Q: The target is chorismate mutase from Rhodospirillales: MPDNAPSLDELRREIDRLDDNIQDLLIQRTAAVERIGALKGDDTIYLRPGRQAEILRRLVARHHGRYPRVALIRLWNEMMGALVALQGPFTLAVYMPERGAGYLELARDQYGAYTPCTPFRSVGQVVRAVADGAATVGILPMPDREGVEPWWMTLTGESGDVPRVIARLPFAGPGIGRGDGTEAVAIARMPQEQTGCDRSWLVLETGDDVSRARLRSALAAAGLEPTQLAATEKSGDAWLHLAEISTFVAPDDRRVGLLLDRRQPVKRAVVLGGYAVPLRADDLND

The starting minibinder is: SREERLRRAAEKYLRFQERYRAGYGFDDDDDDDFFLSDEDFRELYREFQQQPGYRNLYEFTQNFLR

A model of the two together, with the target as the first chain:
Amino acid sequence: MPDNAPSLDELRREIDRLDDNIQDLLIQRTAAVERIGALKGDDTIYLRPGRQAEILRRLVARHHGRYPRVALIRLWNEMMGALVALQGPFTLAVYMPERGAGYLELARDQYGAYTPCTPFRSVGQVVRAVADGAATVGILPMPDREGVEPWWMTLTGESGDVPRVIARLPFAGPGIGRGDGTEAVAIARMPQEQTGCDRSWLVLETGDDVSRARLRSALAAAGLEPTQLAATEKSGDAWLHLAEISTFVAPDDRRVGLLLDRRQPVKRAVVLGGYAVPLRADDLND
Amino acid sequence: SREERLRRAAEKYLRFQERYRAGYGFDDDDDDDFFLSDEDFRELYREFQQQPGYRNLYEFTQNFLR
Repeated sequence: MPDNAPSLDELRREIDRLDDNIQDLLIQRTAAVERIGALKGDDTIYLRPGRQAEILRRLVARHHGRYPRVALIRLWNEMMGALVALQGPFTLAVYMPERGAGYLELARDQYGAYTPCTPFRSVGQVVRAVADGAATVGILPMPDREGVEPWWMTLTGESGDVPRVIARLPFAGPGIGRGDGTEAVAIARMPQEQTGCDRSWLVLETGDDVSRARLRSALAAAGLEPTQLAATEKSGDAWLHLAEISTFVAPDDRRVGLLLDRRQPVKRAVVLGGYAVPLRADDLND
Repeated sequence: SREERLRRAAEKYLRFQERYRAGYGFDDDDDDDFFLSDEDFRELYREFQQQPGYRNLYEFTQNFLR
């Protein structure tokens, strides 16, 4: 051994000092979060999906060490979930049609293992729990997944208690929460937050015989470039189409009014919210 | 009775939380007693809402079962 090599005891004391520093920084971060919360008042929802996405994007982009980026994301999600819960009520309603479906794991990985969670066998139960305020966040299957009831159709009301889409899970890209690549949508009684790299969803109501090409044309003419037309369902005498838009669309976005021009095939349009675009596999590789 | 139903609902809720927090999977051999009916969940949640001093349903049910 070199004469100046550190002993095991010296290396253990160095780890102890590093752990103390990490704990002290966590304590300081907790205090800072509480001061920010105090500025916002008592009736504020403390969950910040947009800020969470921005923080994770920043940390992953600046990370140069050997600590795995996926593990880094998990650490921050656990910490941020605990801090949201410290500031006020924070509970989850999770779609669990069967054991091992993967949605519980996605919810835990995003919002923390200690955040209380209620499993429900149907998407309708999840939506209801969020709309009633019994849960803060609802976790639902992707709307284009085969065999899933079209829960997005129940979100077309415009009252303040109708949940909106706020996130897409996992934020670290497909396959992180389970080995099968399961993805989910998060809903809550709050608007989508803009992050600069977003997708938004619109529900478009039309009559019969409106082609996908005509819908894409109407969206493009309004400046609402679609990334996909994810789903279509009949509702009474009308058709409802779920369109994903390549940019953030605010609830009062002027472009939505352009869709409702009398010459266009769209009779009604509702902004359902959306999500910060998750990190890609390229972002997670060193 | 109503009290007895609330206690059973609280026990199911708490059992699920403990397993969920521990990171255990839920396999086919487990008893499916973890799921609450809509009625039981709503009654438990309503009981929680009437009790100030708890941050969430989990904290309430821990105390309710003491």

A: All structures and binding effects here are computed predictions that only experiments could confirm.

Q: The first round puts glutamate in place of the binder's Arg21 and valine in place of Arg55. Is that positive, negative or null for affinity?

A: Negative, the prediction says. Neither the starting design nor this variant has a reliable placement on the target, so contacts cannot explain why. The starting design remains the parent, the best so far.

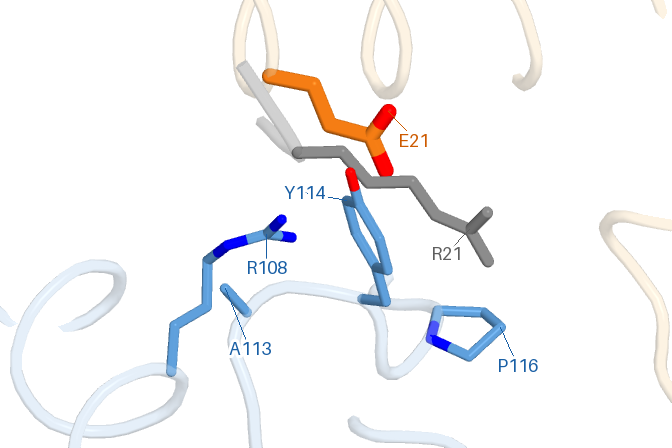
Glutamate in place of Arg21 with target Arg108, Tyr114 and Pro116; close-ups show the old side chain gray, the new one orange and target residues blue. Throughout, dashed lines are the polar contacts of just the one model drawn; only those that persist from model to model count as bonds in the text.

Q: Does tryptophan in place of Phe16, in the first helix, make a better or a worse binder?

A: A worse one, as modelled. How it sits on the target is still uncertain, leaving no contacts to interpret, and Phe16 stays.

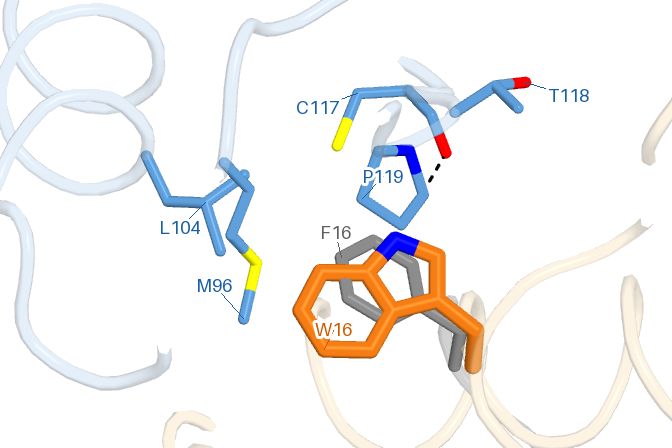
Tryptophan in place of Phe16, with target Met96, Leu104, Cys117 and Pro119.

Q: Does phenylalanine in place of Asp31, in the second helix, improve affinity?

A: Yes, predicted affinity improves. The binder now takes a defined position, with the new ring against target Met96, Glu98, Arg99 and Arg121. A ring probably suits the methionine and the carbon stretches of those charged side chains, whereas aspartate may be repelled by Glu98. This becomes the parent.

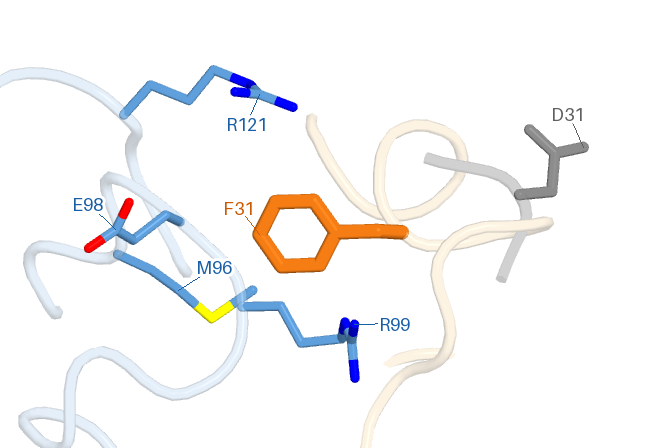
Phenylalanine in place of Asp31, the old binder laid onto the new pose, with target Met96, Glu98, Arg99 and Arg121.

Q: With asparagine in place of Gln17 and leucine in place of Tyr20, both in the first helix, is binding increased, decreased or unchanged?

A: Increased, by prediction. Like the glutamine, Asn17 touches target Pro116 and hydrogen-bonds to the Cys117 backbone. Leu20 retains the packing with target Leu104 and Arg108 and the bond from its own backbone to Arg108, but leaves Cys117. The smaller side chains may fit more comfortably, though neither can be credited alone. Both are kept.

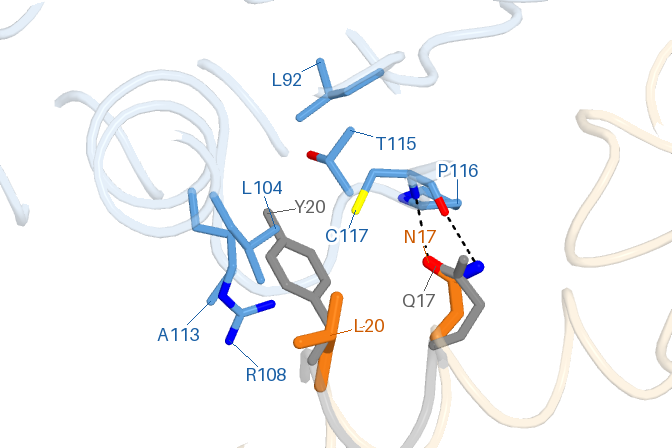
Asparagine in place of Gln17 and leucine in place of Tyr20, with target Leu104, Arg108, Pro116 and Cys117.

Q: Is tyrosine in place of Phe41, in the third helix, harmful or helpful to the complex?

A: Helpful, as computed. The ring still lies against target Thr118, Phe120 and Ala134, and now also reaches Ala129 and hydrogen-bonds to the Ala134 backbone. The added hydroxyl probably anchors a ring that already fits. Although binder Asp38 stops packing against target Gln125, Tyr41 is carried forward.

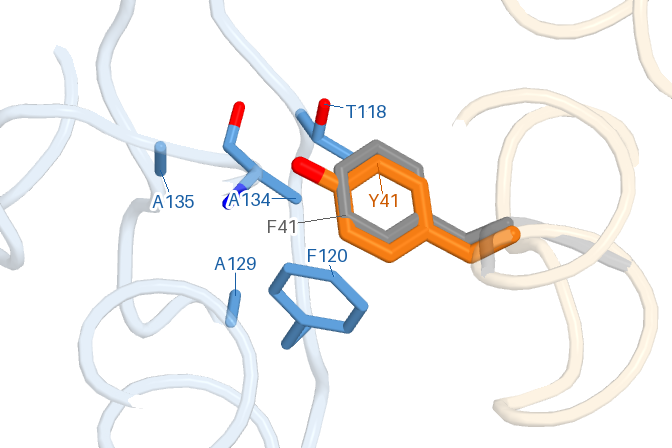
Tyrosine in place of Phe41, with target Thr118, Phe120, Ala129 and Ala134.

Q: Rate glutamine in place of Arg21 plus arginine in place of Phe31 as positive, negative or null.

A: Strongly negative, in the prediction. Gln21 preserves the contacts with target Tyr114. Arg31 still touches target Met96, but trades packing against Glu98 and Arg99 for a hydrogen bond to the Glu98 backbone. Binder Phe26 and Tyr41 also lose their hydrogen bonds to target Arg99 and Ala134, respectively, despite some new packing elsewhere. Losing the ring is a plausible cause, but this round cannot separate the substitutions. The parent stands.

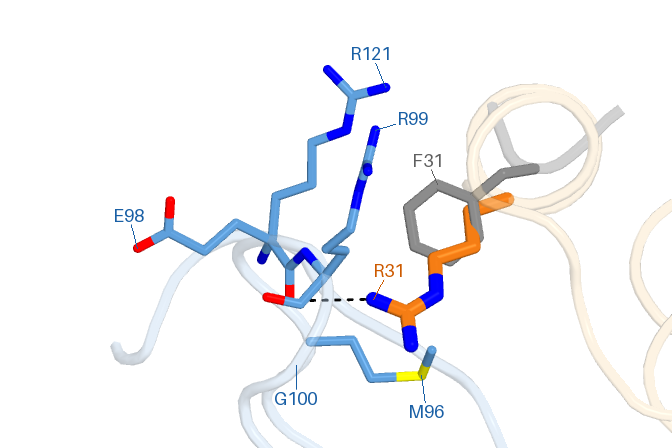
Arginine in place of Phe31, with target Met96, Glu98 and Arg99.

Q: Is the binder better or worse with alanine in place of Asp38, in the third helix?

A: It is expected to be worse. Aspartate forms a salt bridge with target Arg128 and a hydrogen bond with Gln125, while alanine merely rests against Gln125. This polar patch seems to reward a negative charge, and Asp38 is retained.

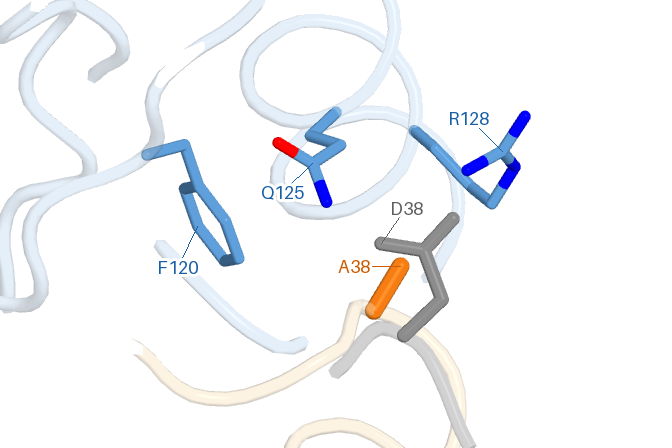
Alanine in place of Asp38, with target Gln125 and Arg128.

Q: Does affinity improve with asparagine in place of Tyr41?

A: No, predicted affinity drops sharply, and the binder no longer has a dependable placement. Asparagine can hydrogen-bond, but is probably too short to cover target Thr118, Phe120 and Ala129 and reach the Ala134 backbone as tyrosine does. Tyr41 stays.

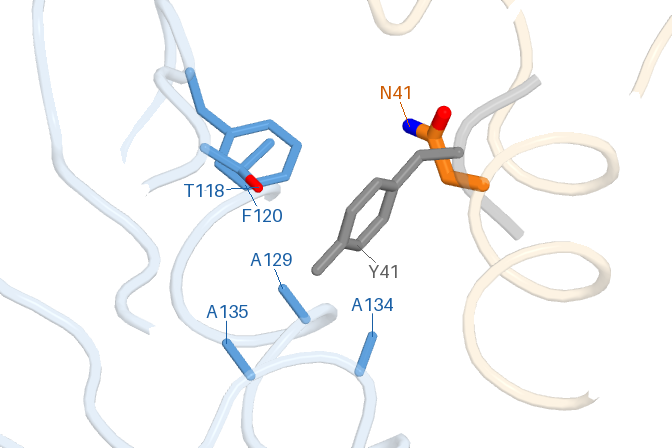
Asparagine in place of Tyr41, with target Thr118, Phe120, Ala129 and Ala134.

Q: Classify binding as increased, decreased or unchanged with proline in place of Arg21 and methionine in place of Asp32.

A: Greatly decreased, as modelled, with no clear binding position. In the parent, Arg21 lies against target Tyr114 and bonds to its backbone, while Asp32 forms a salt bridge with target Arg121. Proline may distort the first helix, and methionine cannot pair charges from the second. Either could matter, and neither is kept.

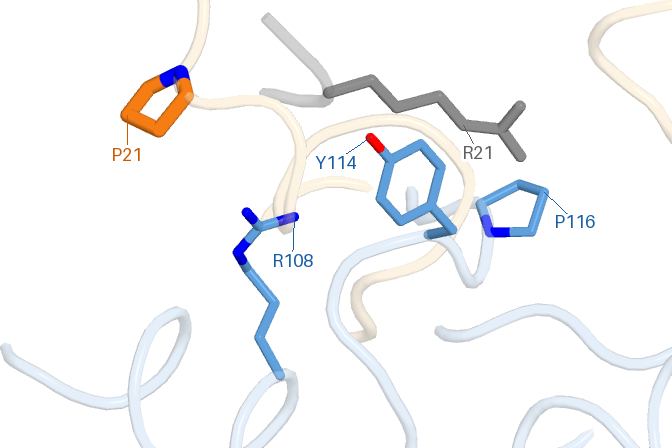
Proline in place of Arg21, the variant laid onto the parent's pose, with target Arg108, Tyr114 and Pro116.

Q: The next round has glutamine in place of both Leu20 and Phe31, and methionine in place of Tyr58. Harmful or helpful?

A: Very harmful, by prediction, and the arrangement of the complex becomes uncertain. The parent has Leu20 against target Leu104, Phe31 against target Met96, and Tyr58, in the fourth helix, against target Pro116. Polar glutamines probably suit such greasy contacts poorly, though the blame cannot be divided. All three are discarded.

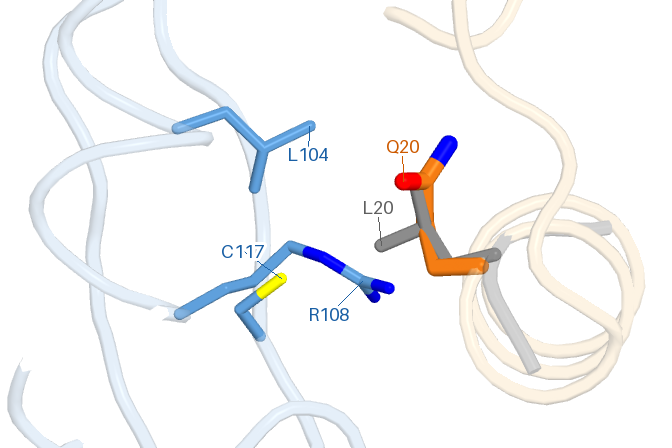
Glutamine in place of Leu20, with target Leu104, Arg108 and Cys117.

Q: Rate two loop substitutions together: tryptophan in place of Asp27 and tyrosine in place of Phe35.

A: Negative for computed affinity. Asp27 only grazes target Arg99, whereas Trp27 packs against it and bonds to it through the binder's backbone, but neighbouring Phe26 loses its equivalent bond. Tyr35 stays against target Pro119, Phe120 and Arg121, yet exchanges packing with Met96 for a hydrogen bond to its backbone. The new contacts apparently fail to repay the lost ones, and the parent is unchanged.

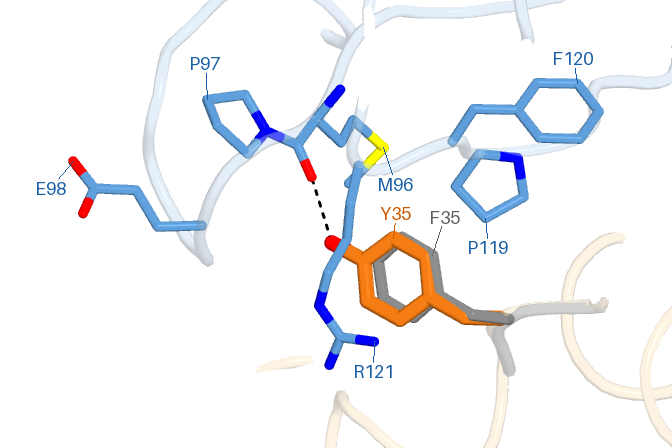
Tyrosine in place of Phe35, with target Met96, Pro119, Phe120 and Arg121.

Q: Does isoleucine in place of Phe16 give a better or a worse binder?

A: A far worse one, the prediction says. Phenylalanine spans target Met96, Cys117 and Pro119, while isoleucine reaches only Pro119. Binder Tyr41 also slips off target Ala129, though binder Phe26 gains packing with target Arg99. Since tryptophan also fares poorly in the starting design, shape seems to matter beyond hydrophobicity. Phe16 remains.

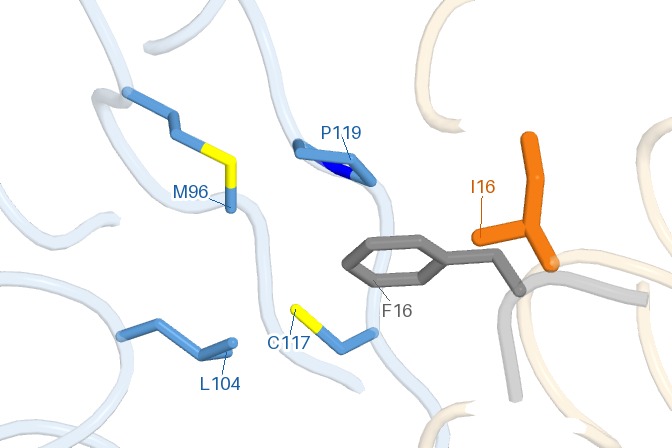
Isoleucine in place of Phe16, with target Met96, Cys117 and Pro119.

Q: Do leucine in place of Tyr24, glutamate in place of Asp38 and tyrosine in place of Phe48 improve affinity?

A: Yes, modelled affinity improves. Glu38 keeps the salt bridge to target Arg128 and adds packing against it, perhaps through its extra length, while giving up the bond to Gln125. Tyr48, in the third helix, just brushes target Pro89, and binder loop position 24 makes no lasting contact before or after. The three share the credit and enter the parent together.

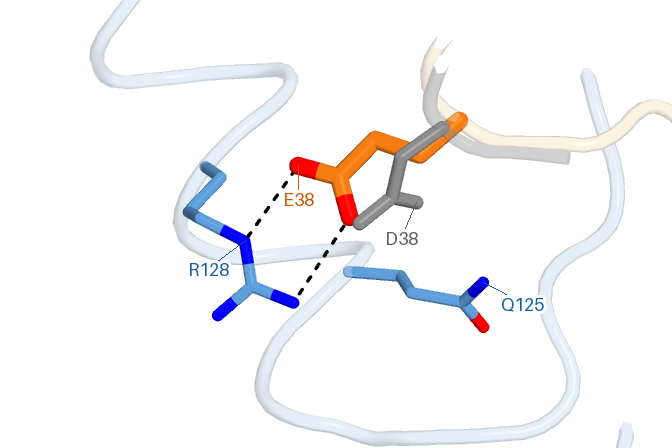
Glutamate in place of Asp38, with target Gln125 and Arg128.

Q: Is binding increased, decreased or unchanged by valine in place of Leu14 and serine in place of Thr61?

A: Increased, as computed. These positions, in the first and fourth helices, have no consistent contact with the target in either version. Binder Asn56 newly touches target Pro89, but the contacts do not clearly explain the gain. Both substitutions are carried forward.

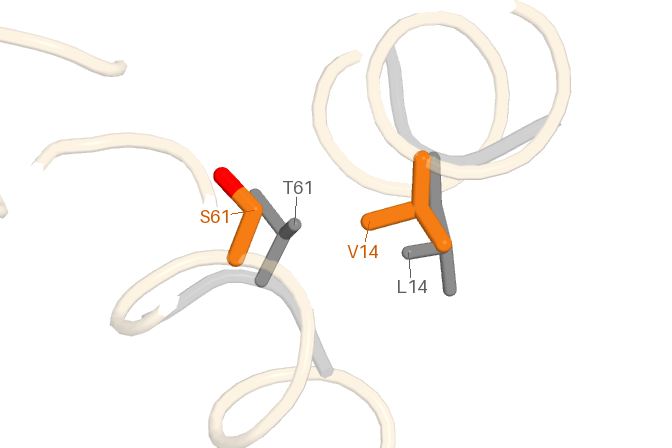
Valine in place of Leu14 and serine in place of Thr61, with no target residue near enough to draw.

Q: Is tyrosine in place of Leu36, in a loop, harmful or helpful?

A: Harmful, by prediction. Leucine skims target Thr118 and Phe120, and tyrosine only Thr118. Binder Phe16, Phe35 and Tyr41 lose packing with target Leu104, Met96 and Ala129, respectively, suggesting that the extra bulk unsettles the other rings. Leu36 stays.

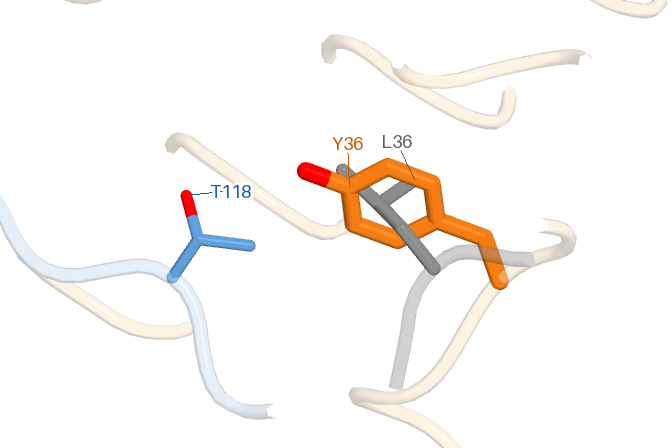
Tyrosine in place of Leu36, with target Thr118.

Q: Rate glutamine in place of Glu38 with arginine in place of Tyr45, both in the third helix.

A: Strongly negative for expected affinity. Gln38 still lies along target Arg128 but loses the salt bridge. Arg45 keeps tyrosine's contacts with target Gly133 and Ala134, and also packs against Asp132 and bonds to its backbone. Removing an acid and adding a positive charge on the helix facing Arg128 may outweigh those gains, although neither substitution is isolated. Both are dropped.

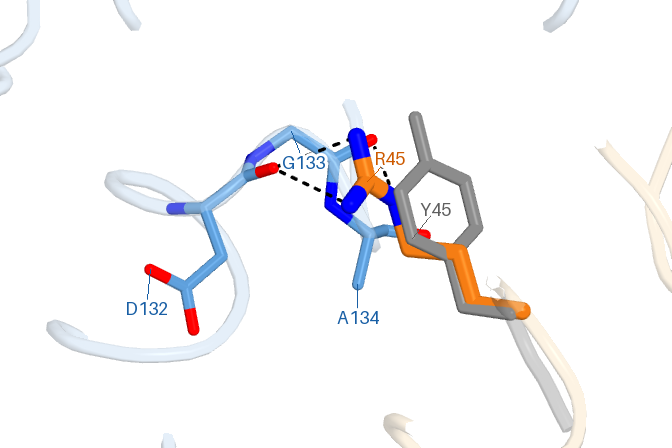
Arginine in place of Tyr45, with target Asp132, Gly133 and Ala134.

Q: Which design is best overall?

A: The parent that emerges with Val14 and Ser61, which also carries Asn17, Leu20, Leu24, Phe31, Glu38, Tyr41 and Tyr48. It has a confidently modelled interface and is predicted to bind far better than the start: SREERLRRAAEKYVRFNERLRAGLGFDDDDFDDFFLSEEDYRELYREYQQQPGYRNLYEFSQNFLR

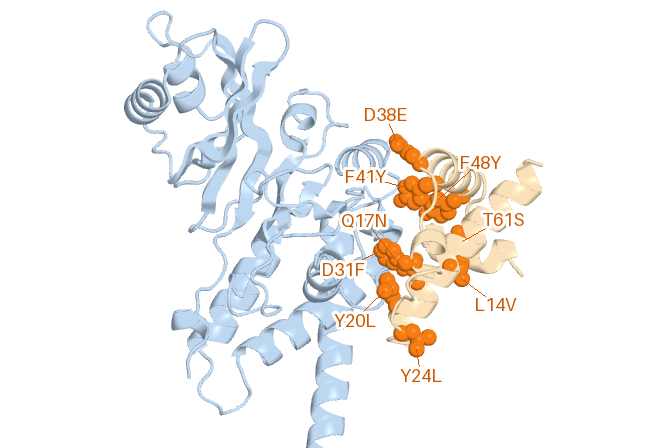
The final complex, with the target pale blue, the binder pale orange and side chains that differ from the start as orange spheres.

Q: What does this target want from a binder?

A: The predictions favor well-fitted aromatic rings. Single substitutions support phenylalanine at binder position 16, over target Met96 and Pro119; phenylalanine at 31, against target Met96, Glu98 and Arg99; and tyrosine at 41, covering target Thr118 and Phe120 while bonding to the Ala134 backbone. Combined substitutions lend less direct support to the binder's Asn17, Leu20 and Phe35.

They also favor acids facing the target's arginines, most clearly at binder position 38 opposite Arg128. Binder Asp28 and Asp32 pair similarly with target Arg99 and Arg121. The predictions disfavor shrinking the rings at binder positions 16 and 41, enlarging 16 or 36, putting a charged or polar residue at 31, and neutralizing 38.